Student: One arginine stands out on this target, a helix residue where several side chains of the binder converge. The target is a transcriptional coactivator p15 (PC4) C-terminal domain-containing protein from Ignavibacteriota, and the binder is an 86-residue minibinder.
Target sequence: MSNNNKPLDTIRFGRVSVTIWENQTPEGKVYHSFTPARTYTDADGKPKSTASFGRSDLLSLAEALREAYSKSLTAKVVPELKAKKGKPKKEV
Starting binder: SPEESARQPLEFIANAASENVENFESKKEVVELMRIFIEFAGFIDEDLKRNLESLAKEIKQVDDSDMERIKKLLKIAIDMIKNFLS

Predicted structure:
């Protein structure tokens, strides 16, 4: 379940953007989610956004998501050091 | 967790790729996309990463002009990702 309590940043590659959100589960665990969007101009000349991506924007979308994910790793989760046994999945 | 946070980006990219797989025009585009799939998979699951690396190597060996075969291999990678995440 996703709950977008506060935005952390927006990454842009051309007309593609990715907004990074910090969320909490009901149990209080922090996790990050991402909202990709593509801007375009509609028939009336007004700017619009969509979550649909064509082939020409796909690599921009992929790169923006990579940058957004990378940035999210340094935002909040870092302090959970402690345990050296746990899961073999560590943050920095 | 980093593992959990990486799943959504991979899902978004795989879904967009699935919608556009028939429109790819070059091996280079596909190889670049596979590299990003592999990067996200590396944050999530070693077996998924390894399987995607194998597919990427197979794609690189296909003749650049045989886009039909390249697209079929890409579809296999996309399906693998979507099944893993479902």
């Amino acid at each position: 379940m996703s709950n977008n309590n506060k935005p952390l940043d927006t990454i842009r590659f051309g007309r593609v953007s990715v907004t990074i959100w910090e969320n909490q589960t009901p149990e209080g665990k922090v996790y990050h989610s991402f909202t990709p969007a593509r801007t375009y101009t509609d028939a009336d000349g007004k700017p619009k956004s969509t979550a649909s991506f064509g082939r020409s924007d796909l690599l921009s979308l992929a790169e923006a998501l990579r940058e957004a994910y990378s940035k999210s790793l340094t935002a909040k989760v870092v302090p959970e050091l402690k345990a050296k046994k746990g899961k073999p999945k560590k943050e920095v | 967790s980093p593992e959990e946070s990486a799943r959504q980006p991979l899902e978004f990219i795989a879904n967009a790729a699935s919608e556009n797989v028939e429109n790819f025009e070059s091996k280079k585009e596909v190889v670049e996309l596979m590299r990003i799939f592999i990067e996200f998979a590396g944050f999530i699951d070693e077996d998924l990463k390894r399987n995607l690396e194998s597919l990427a190597k197979e794609i690189k060996q296909v003749d650049d002009s045989d886009m039909e075969r390249i697209k079929k291999l890409l579809k296999i990678a996309i399906d693998m990702i979507k099944n893993f995440l479902s």
Which arginine is it, and what surrounds it?

Tutor: It is the target's R55. In the starting design, the binder's E29 forms a salt bridge with it, F24 packs against it, and N20's side chain hydrogen-bonds to its backbone. Nearby on the target lie the helix residues L58, A62, L65 and R66, and a strand carrying H32, S33 and F34. Complexes and verdicts alike are computed here: "binding" means what a model predicts, not what anyone has measured. The reference is the best design so far, beginning with the starting one.

Student: Take I36 on the binder's helix 2, which packs on the target's A62. Does predicted binding survive I36→K intact?

Tutor: Yes, and it is predicted to improve, so K36 joins the reference. The lysine still packs on A62 and adds a salt bridge to the target's E63, while the binder's F43 now also reaches R66. Opposite charges meeting at E63 probably help.

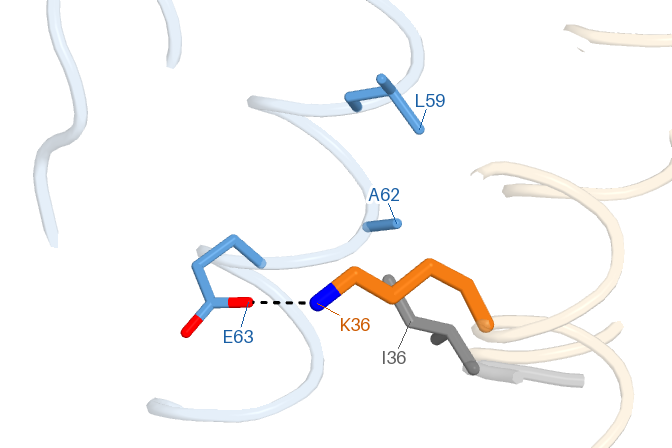
Close-up of I36→K with the target's L59, A62 and E63; the old side chain is gray, the new one orange and the target's residues blue. These views use one predicted model apiece and draw its polar contacts as dashes; the description keeps to bonds found in a majority of the models.

Student: Next, E39, also on helix 2, packs on the target's R66 and forms a salt bridge with it. Is E39→S a good idea or a bad idea for predicted binding?

Tutor: A bad idea: predicted binding drops by a large margin, and the reference keeps E39. S39 has no steady contact with the target, and F43 loses its packing on R66. The likely reason is that serine has no charge to offer the arginine.

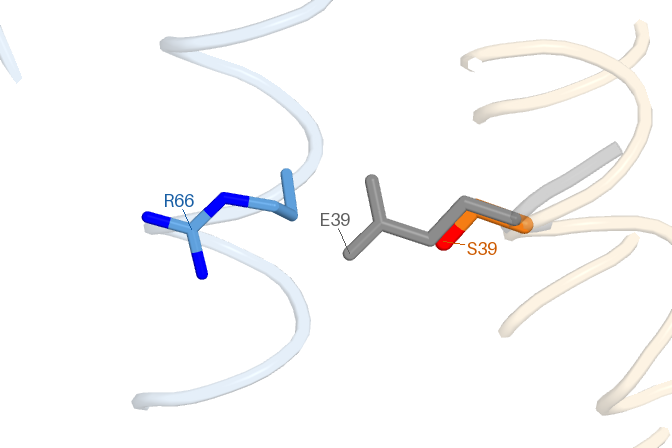
Close-up of E39→S with the target's R66.

Student: P2 sits in the loop before helix 1, packing on the target's L73 and making a backbone hydrogen bond to Y69. Give a verdict on P2→Y: tighter, looser or the same predicted binding?

Tutor: Much looser, by prediction, so P2 stays. The model can't place this variant reliably, so there are no new contacts to read. Tyrosine is far bulkier than proline and may not fit, but that is only a guess.

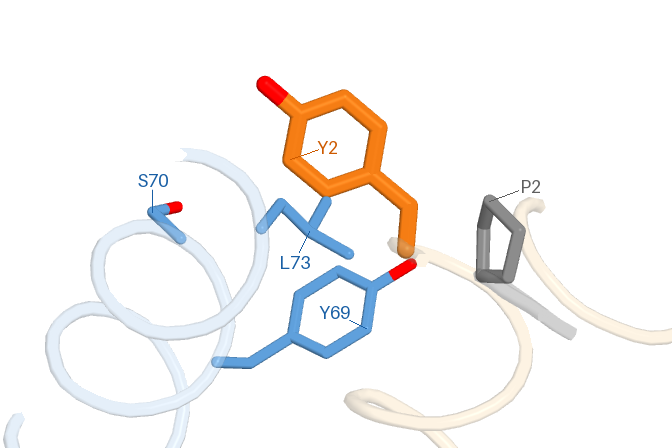
Close-up of P2→Y, the variant laid onto the earlier design's pose, with the target's Y69, S70 and L73.

Student: Now a triple mutation, P9→L/N23→G/F43→H. On helix 1, P9 packs on the target's F34 and L65, while N23 packs on R55 and gives it a backbone hydrogen bond. On helix 2, F43 packs on R66 and Y69. What happens to predicted affinity for the target?

Tutor: It is predicted to fall sharply, and the reference is unchanged. L9 keeps its contacts and adds Y69, and G23 keeps only the backbone hydrogen bond. H43 holds Y69 but loses R66. Elsewhere, E25's salt bridge with R55 and P2's backbone hydrogen bond disappear. Those losses may outweigh the gain, but the three mutations can't be separated.

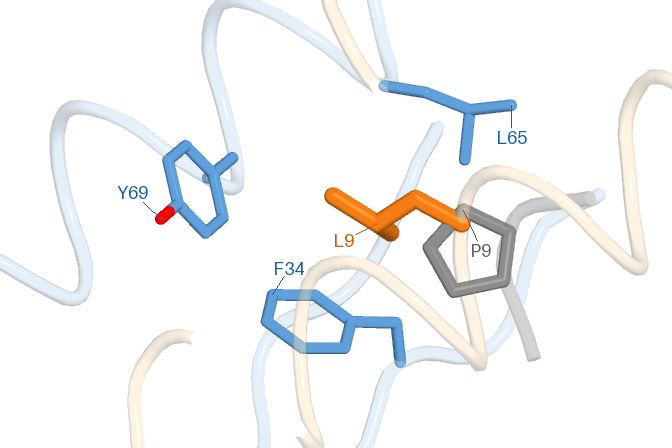
Close-up of P9→L with the target's F34, L65 and Y69.

Student: Back to E39 and its salt bridge with the target's R66. Following E39→D, how does the binder compare with the reference in predicted binding?

Tutor: It is predicted to bind comparably, so the reference stands. D39 hardly makes contact with R66, though the binder's E29 now packs on R55. Aspartate is shorter but keeps the negative charge, which may be what matters near R66.

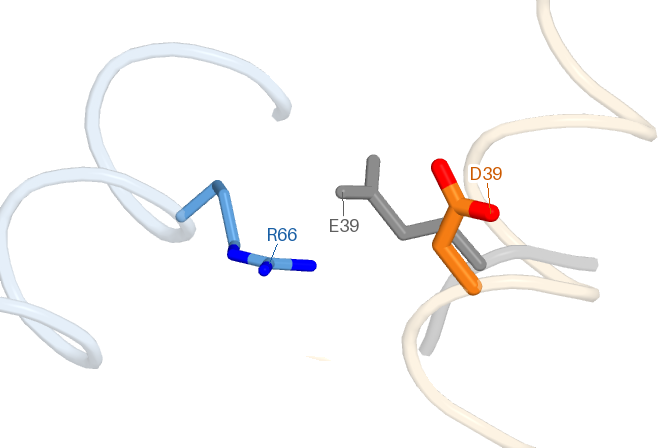
Close-up of E39→D with the target's R66.

Student: F12 on helix 1 packs on the target's P36 and L65. What does F12→M do to the predicted strength of the complex?

Tutor: It weakens it, by prediction, and F12 stays. Yet M12 touches the same two residues, and E25 even gains packing on R55. The contacts don't explain the loss; perhaps the missing aromatic ring does.

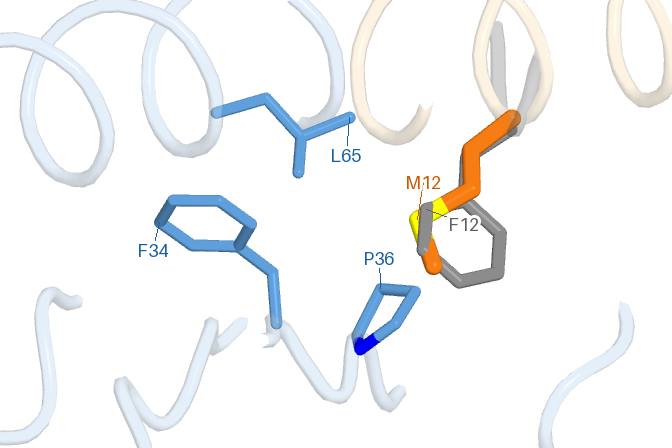
Close-up of F12→M with the target's F34, P36 and L65.

Student: Another triple: F12→A/K36→R/E39→K. F12 covers P36 and L65, K36 packs on A62 and pairs with E63, and E39 pairs with R66, all on the target. Does predicted binding survive intact?

Tutor: No, it is predicted to weaken severely, and none of the three is kept. No trustworthy pose emerges, so the new contacts are unknown. K39 would set a positive charge against R66, a plausible problem, but alanine at 12 is also a big loss of size, and the step doesn't separate them.

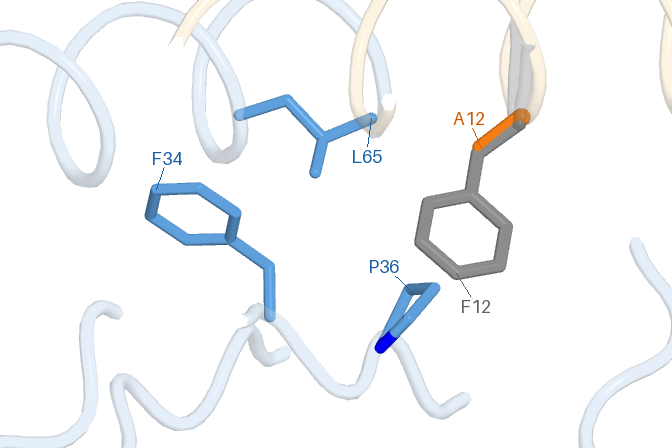
Close-up of F12→A, the variant laid onto the earlier design's pose, with the target's F34, P36 and L65.

Student: D47 on helix 3 has no steady contact with the target. Is D47→N a good or bad idea for predicted binding?

Tutor: Neither, really: predicted binding holds steady, and the reference keeps D47. N47 makes no steady contact either, though E29 gains packing on R55. A residue this detached from the target probably has little direct say.

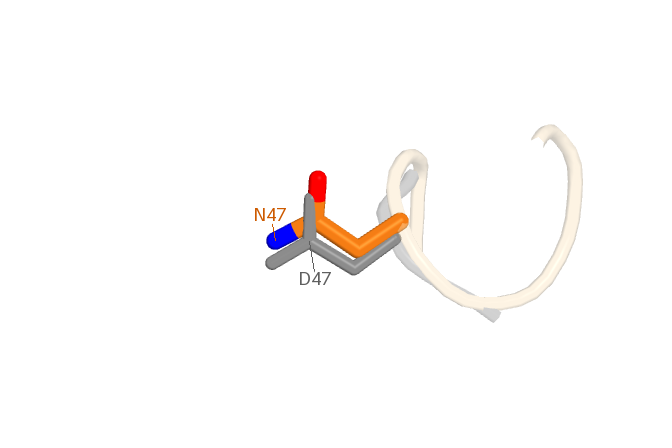
Close-up of D47→N, with no target residue close enough to be drawn.

Student: And F12→L, at the position facing P36 and L65 of the target? Tighter, looser or the same predicted binding?

Tutor: Looser, by prediction, so F12 remains. L12 still packs on both residues, so once more the contacts are silent. Like methionine, leucine is greasy but not aromatic, which fits the idea that the ring matters.

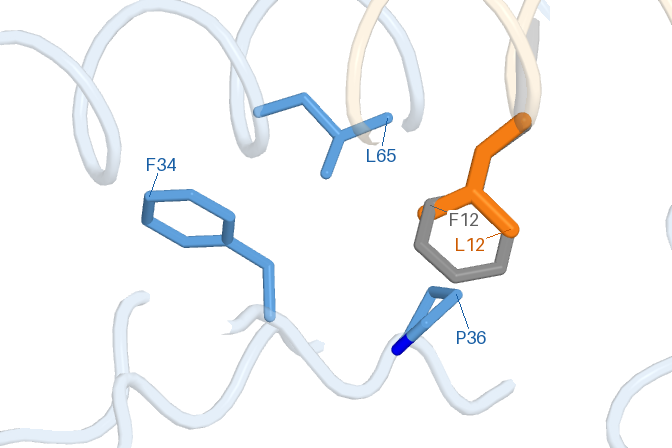
Close-up of F12→L with the target's F34, P36 and L65.

Student: Q8 on helix 1 uses its side chain to hydrogen-bond to the backbone of the target's F34. What happens to predicted affinity when Q8→E is introduced?

Tutor: It is predicted to fall a long way, and Q8 stays. The model offers no dependable pose, so E8's contacts are unknown. The mutation puts a negative charge where a neutral polar group was, which may not suit this strand.

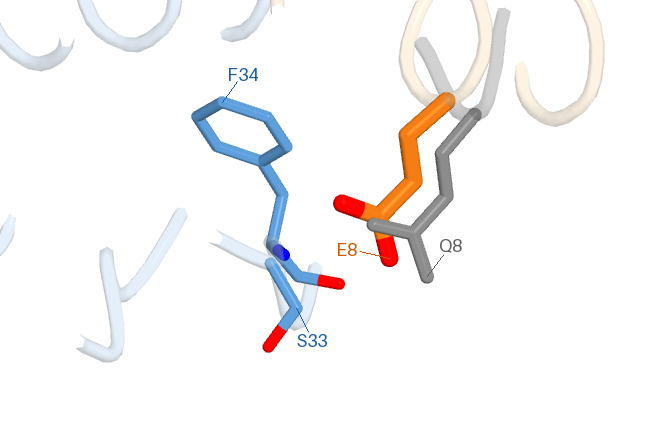
Close-up of Q8→E, the variant laid onto the earlier design's pose, with the target's S33 and F34.

Student: Then S5→P/I13→L/A17→V. S5, in the first loop, packs on the target's Y69. On helix 1, I13 packs on A62 and L65, and A17 only grazes L58. How does this binder compare with the reference in predicted binding?

Tutor: It is predicted to bind better, so all three mutations enter the reference alongside K36. P5 keeps Y69, L13 trades L65 for L61 while holding A62, and V17 still only grazes L58. Q8 gains S33, N20 gains L58 and E25 gains R55, while P2 loses its contacts with Y69 and L73, and F40 loses Y69. The wider helix 1 contacts may help, but no single mutation can claim the credit.

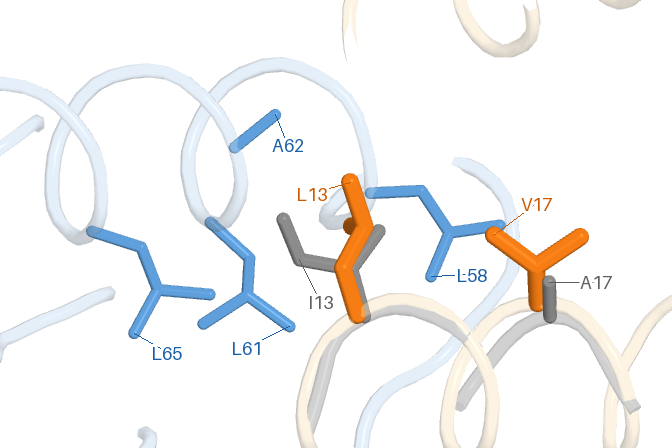
Close-up of I13→L and A17→V with the target's L58, L61, A62 and L65.

Student: In this reference, Q8's side chain hydrogen-bonds to the backbones of the target's H32 and F34 and packs on S33 and F34. E39 still pairs with R66, and F43 packs on R66 and Y69. What does Q8→L/E39→D/F43→W do to the predicted strength of the complex?

Tutor: It weakens it greatly, by prediction, and the reference holds. L8 keeps only F34, D39 has no steady contact, and W43 retains both of F43's. Leucine's side chain can't hydrogen-bond, so position 8 is a suspect, but the step doesn't isolate it.

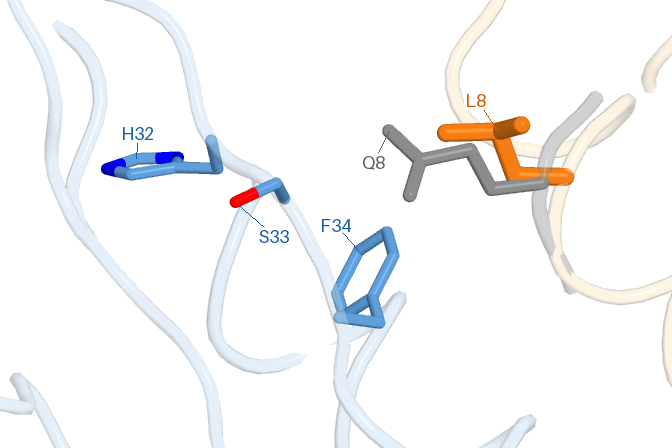
Close-up of Q8→L with the target's H32, S33 and F34.

Student: Consider A16→G/N20→L/F43→E. On helix 1, A16 packs on the target's F53, while N20's side chain hydrogen-bonds to the backbones of F53 and R55 and packs on G54, R55 and L58. F43 covers R66 and Y69. Does predicted binding survive?

Tutor: No, it is predicted to weaken drastically, and nothing is carried forward. The pose is too uncertain to give contacts. Leucine can't replace asparagine's side-chain hydrogen bonds, which may contribute, but the blame stays shared.

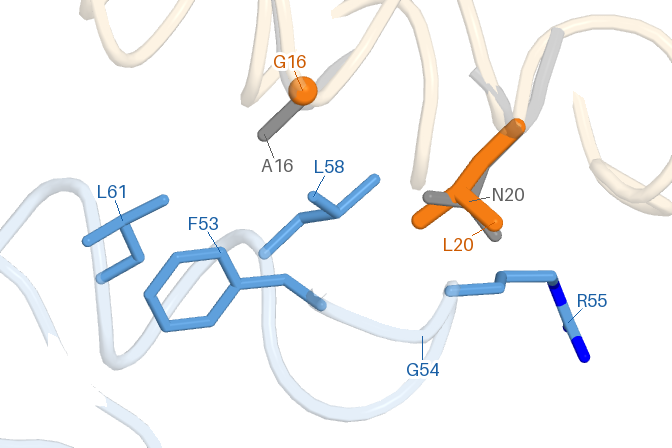
Close-up of N20→L and A16→G, the variant laid onto the earlier design's pose, with the target's F53, G54, R55, L58 and L61.

Student: What about P2→A/E29→R/F43→Y? P2 now packs on the target's T25, E29 has its salt bridge with R55, and F43 packs on R66 and Y69. Good idea or bad idea for predicted binding?

Tutor: A bad one: predicted binding drops steeply, and the reference is untouched. Again the model settles on no reliable arrangement. R29 would bring a positive charge towards the positive R55, a likely handicap, though the other two changes could matter as well.

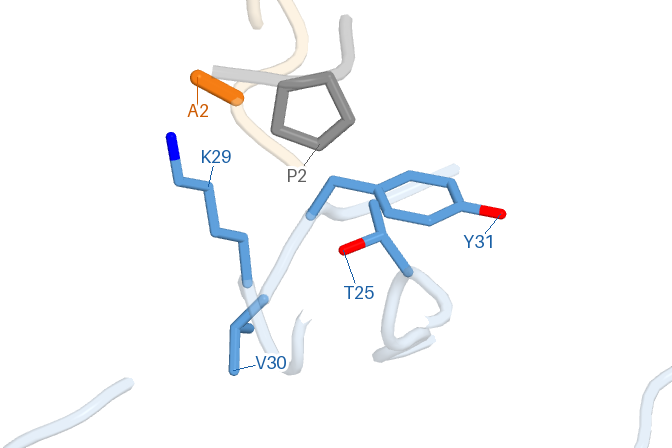
Close-up of P2→A, the variant laid onto the earlier design's pose, with the target's T25, K29, V30 and Y31.

Student: K36 packs on the target's A62 and pairs with E63. Give a verdict on K36→V: tighter, looser or the same predicted binding?

Tutor: About the same, by prediction, so K36 stays. V36 packs on A62 and R66 but gives up the salt bridge. E29 gains L59 and F40 gains Y69, while F12 loses L65, N23 its backbone hydrogen bond to R55, and E25 its packing there. Greasy packing may roughly offset the lost charge pair.

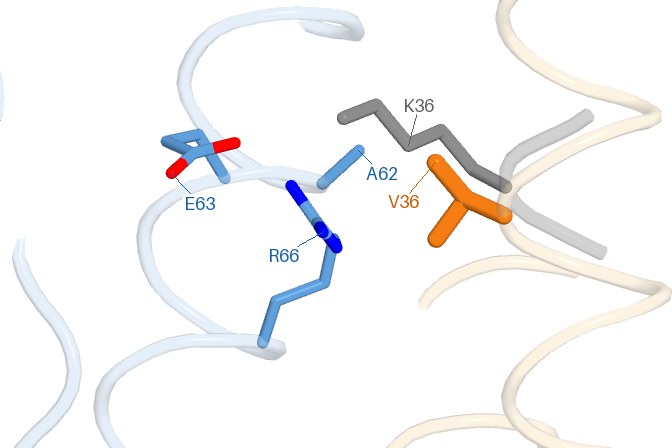
Close-up of K36→V with the target's A62, E63 and R66.

Student: With Q8→M/L33→V/E39→V, Q8's hydrogen bonds to the H32 and F34 backbones are at stake, as are L33's packing on L58 and L59 and E39's salt bridge with R66, all on the target. What happens to predicted affinity?

Tutor: It is predicted to fall heavily, and all three originals stay. No pose is firm enough to show what replaces those contacts. Valine, like serine, offers R66 no charge, which may be part of it, but the three changes are tangled together.

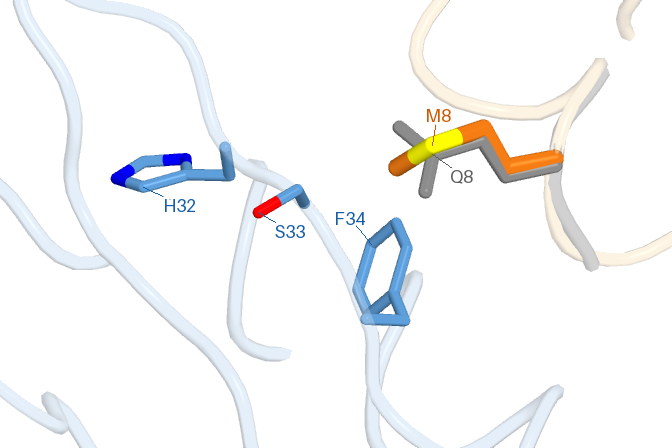
Close-up of Q8→M, the variant laid onto the earlier design's pose, with the target's H32, S33 and F34.

Student: And E39→K alone, opposite the target's R66? How does it compare with the reference in predicted binding?

Tutor: It is predicted to bind far worse, so E39 stays. The model gives no reliable position for K39. Swapping an attractive charge for one that repels the arginine is the likely reason.

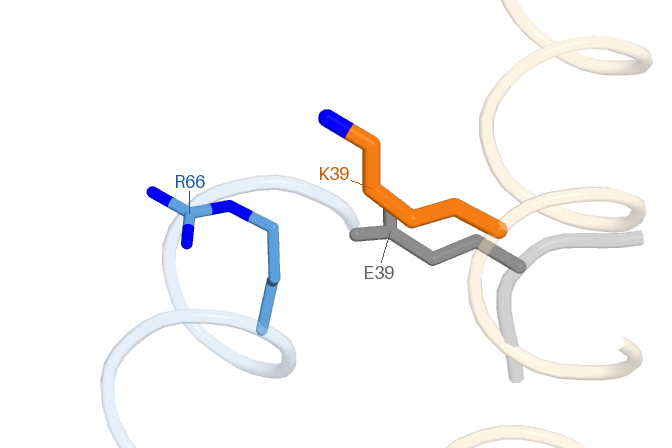
Close-up of E39→K with the target's R66.

Student: L33 on helix 2 packs on the target's L58 and L59. What does L33→A do to the predicted strength of the complex?

Tutor: Nothing notable, by prediction, and the reference keeps L33. A33 has no steady contact with the target, and E32 loses its packing on L59. The contacts alone would suggest a cost; perhaps the remaining interface compensates.

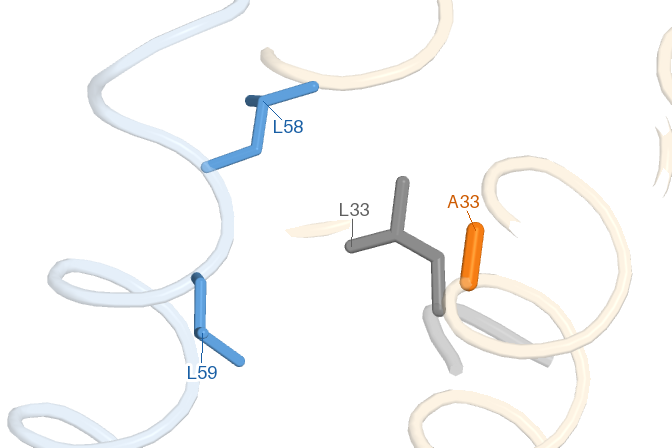
Close-up of L33→A with the target's L58 and L59.

Student: So which design comes out on top?

Tutor: The reference carrying S5→P, I13→L, A17→V and I36→K, predicted to bind far better than the starting design.
Final binder: SPEEPARQPLEFLANAVSENVENFESKKEVVELMRKFIEFAGFIDEDLKRNLESLAKEIKQVDDSDMERIKKLLKIAIDMIKNFLS

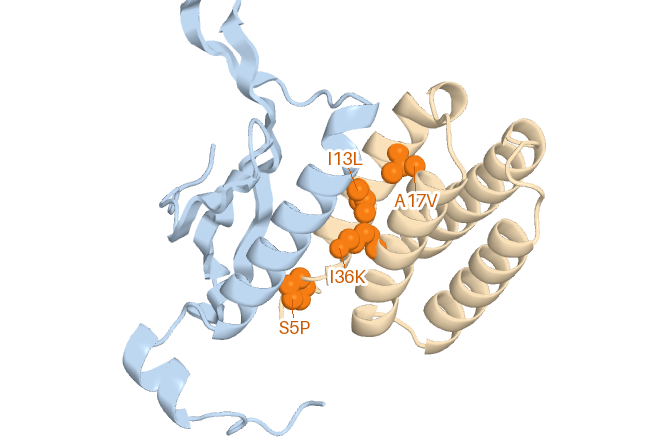
The whole final complex, target pale blue and binder pale orange, with the side chains that differ from the start as orange spheres.

Student: What does this target want from a binder?

Tutor: The predictions favor a negative charge at binder position 39, facing the target's R66: glutamate or aspartate serves, while serine and lysine each cost a great deal. Position 12, against P36 and L65, favors phenylalanine; methionine and leucine both weaken predicted binding. Position 8, along the H32 to F34 strand, favors neutral, polar glutamine. Glutamate there is clearly poor, and leucine and methionine appear only in failing groups. Proline at 2 is better kept than tyrosine, while alanine there is untested alone.

Position 36, beside A62 and E63, is more forgiving: lysine beats isoleucine in the starting design, and valine later matches lysine. Alanine at 33 and asparagine at 47 also pass without notable cost. P5, L13 and V17 help as a set, with their shares unknown.

Around R55, N20's side-chain hydrogen bonds and E29's negative charge look worth keeping, though their replacements fail only in company. The same doubt covers F43, whose four substitutes all arrive with other changes. Above all, avoid placing positive charge against R66, or removing the negative charge that faces it.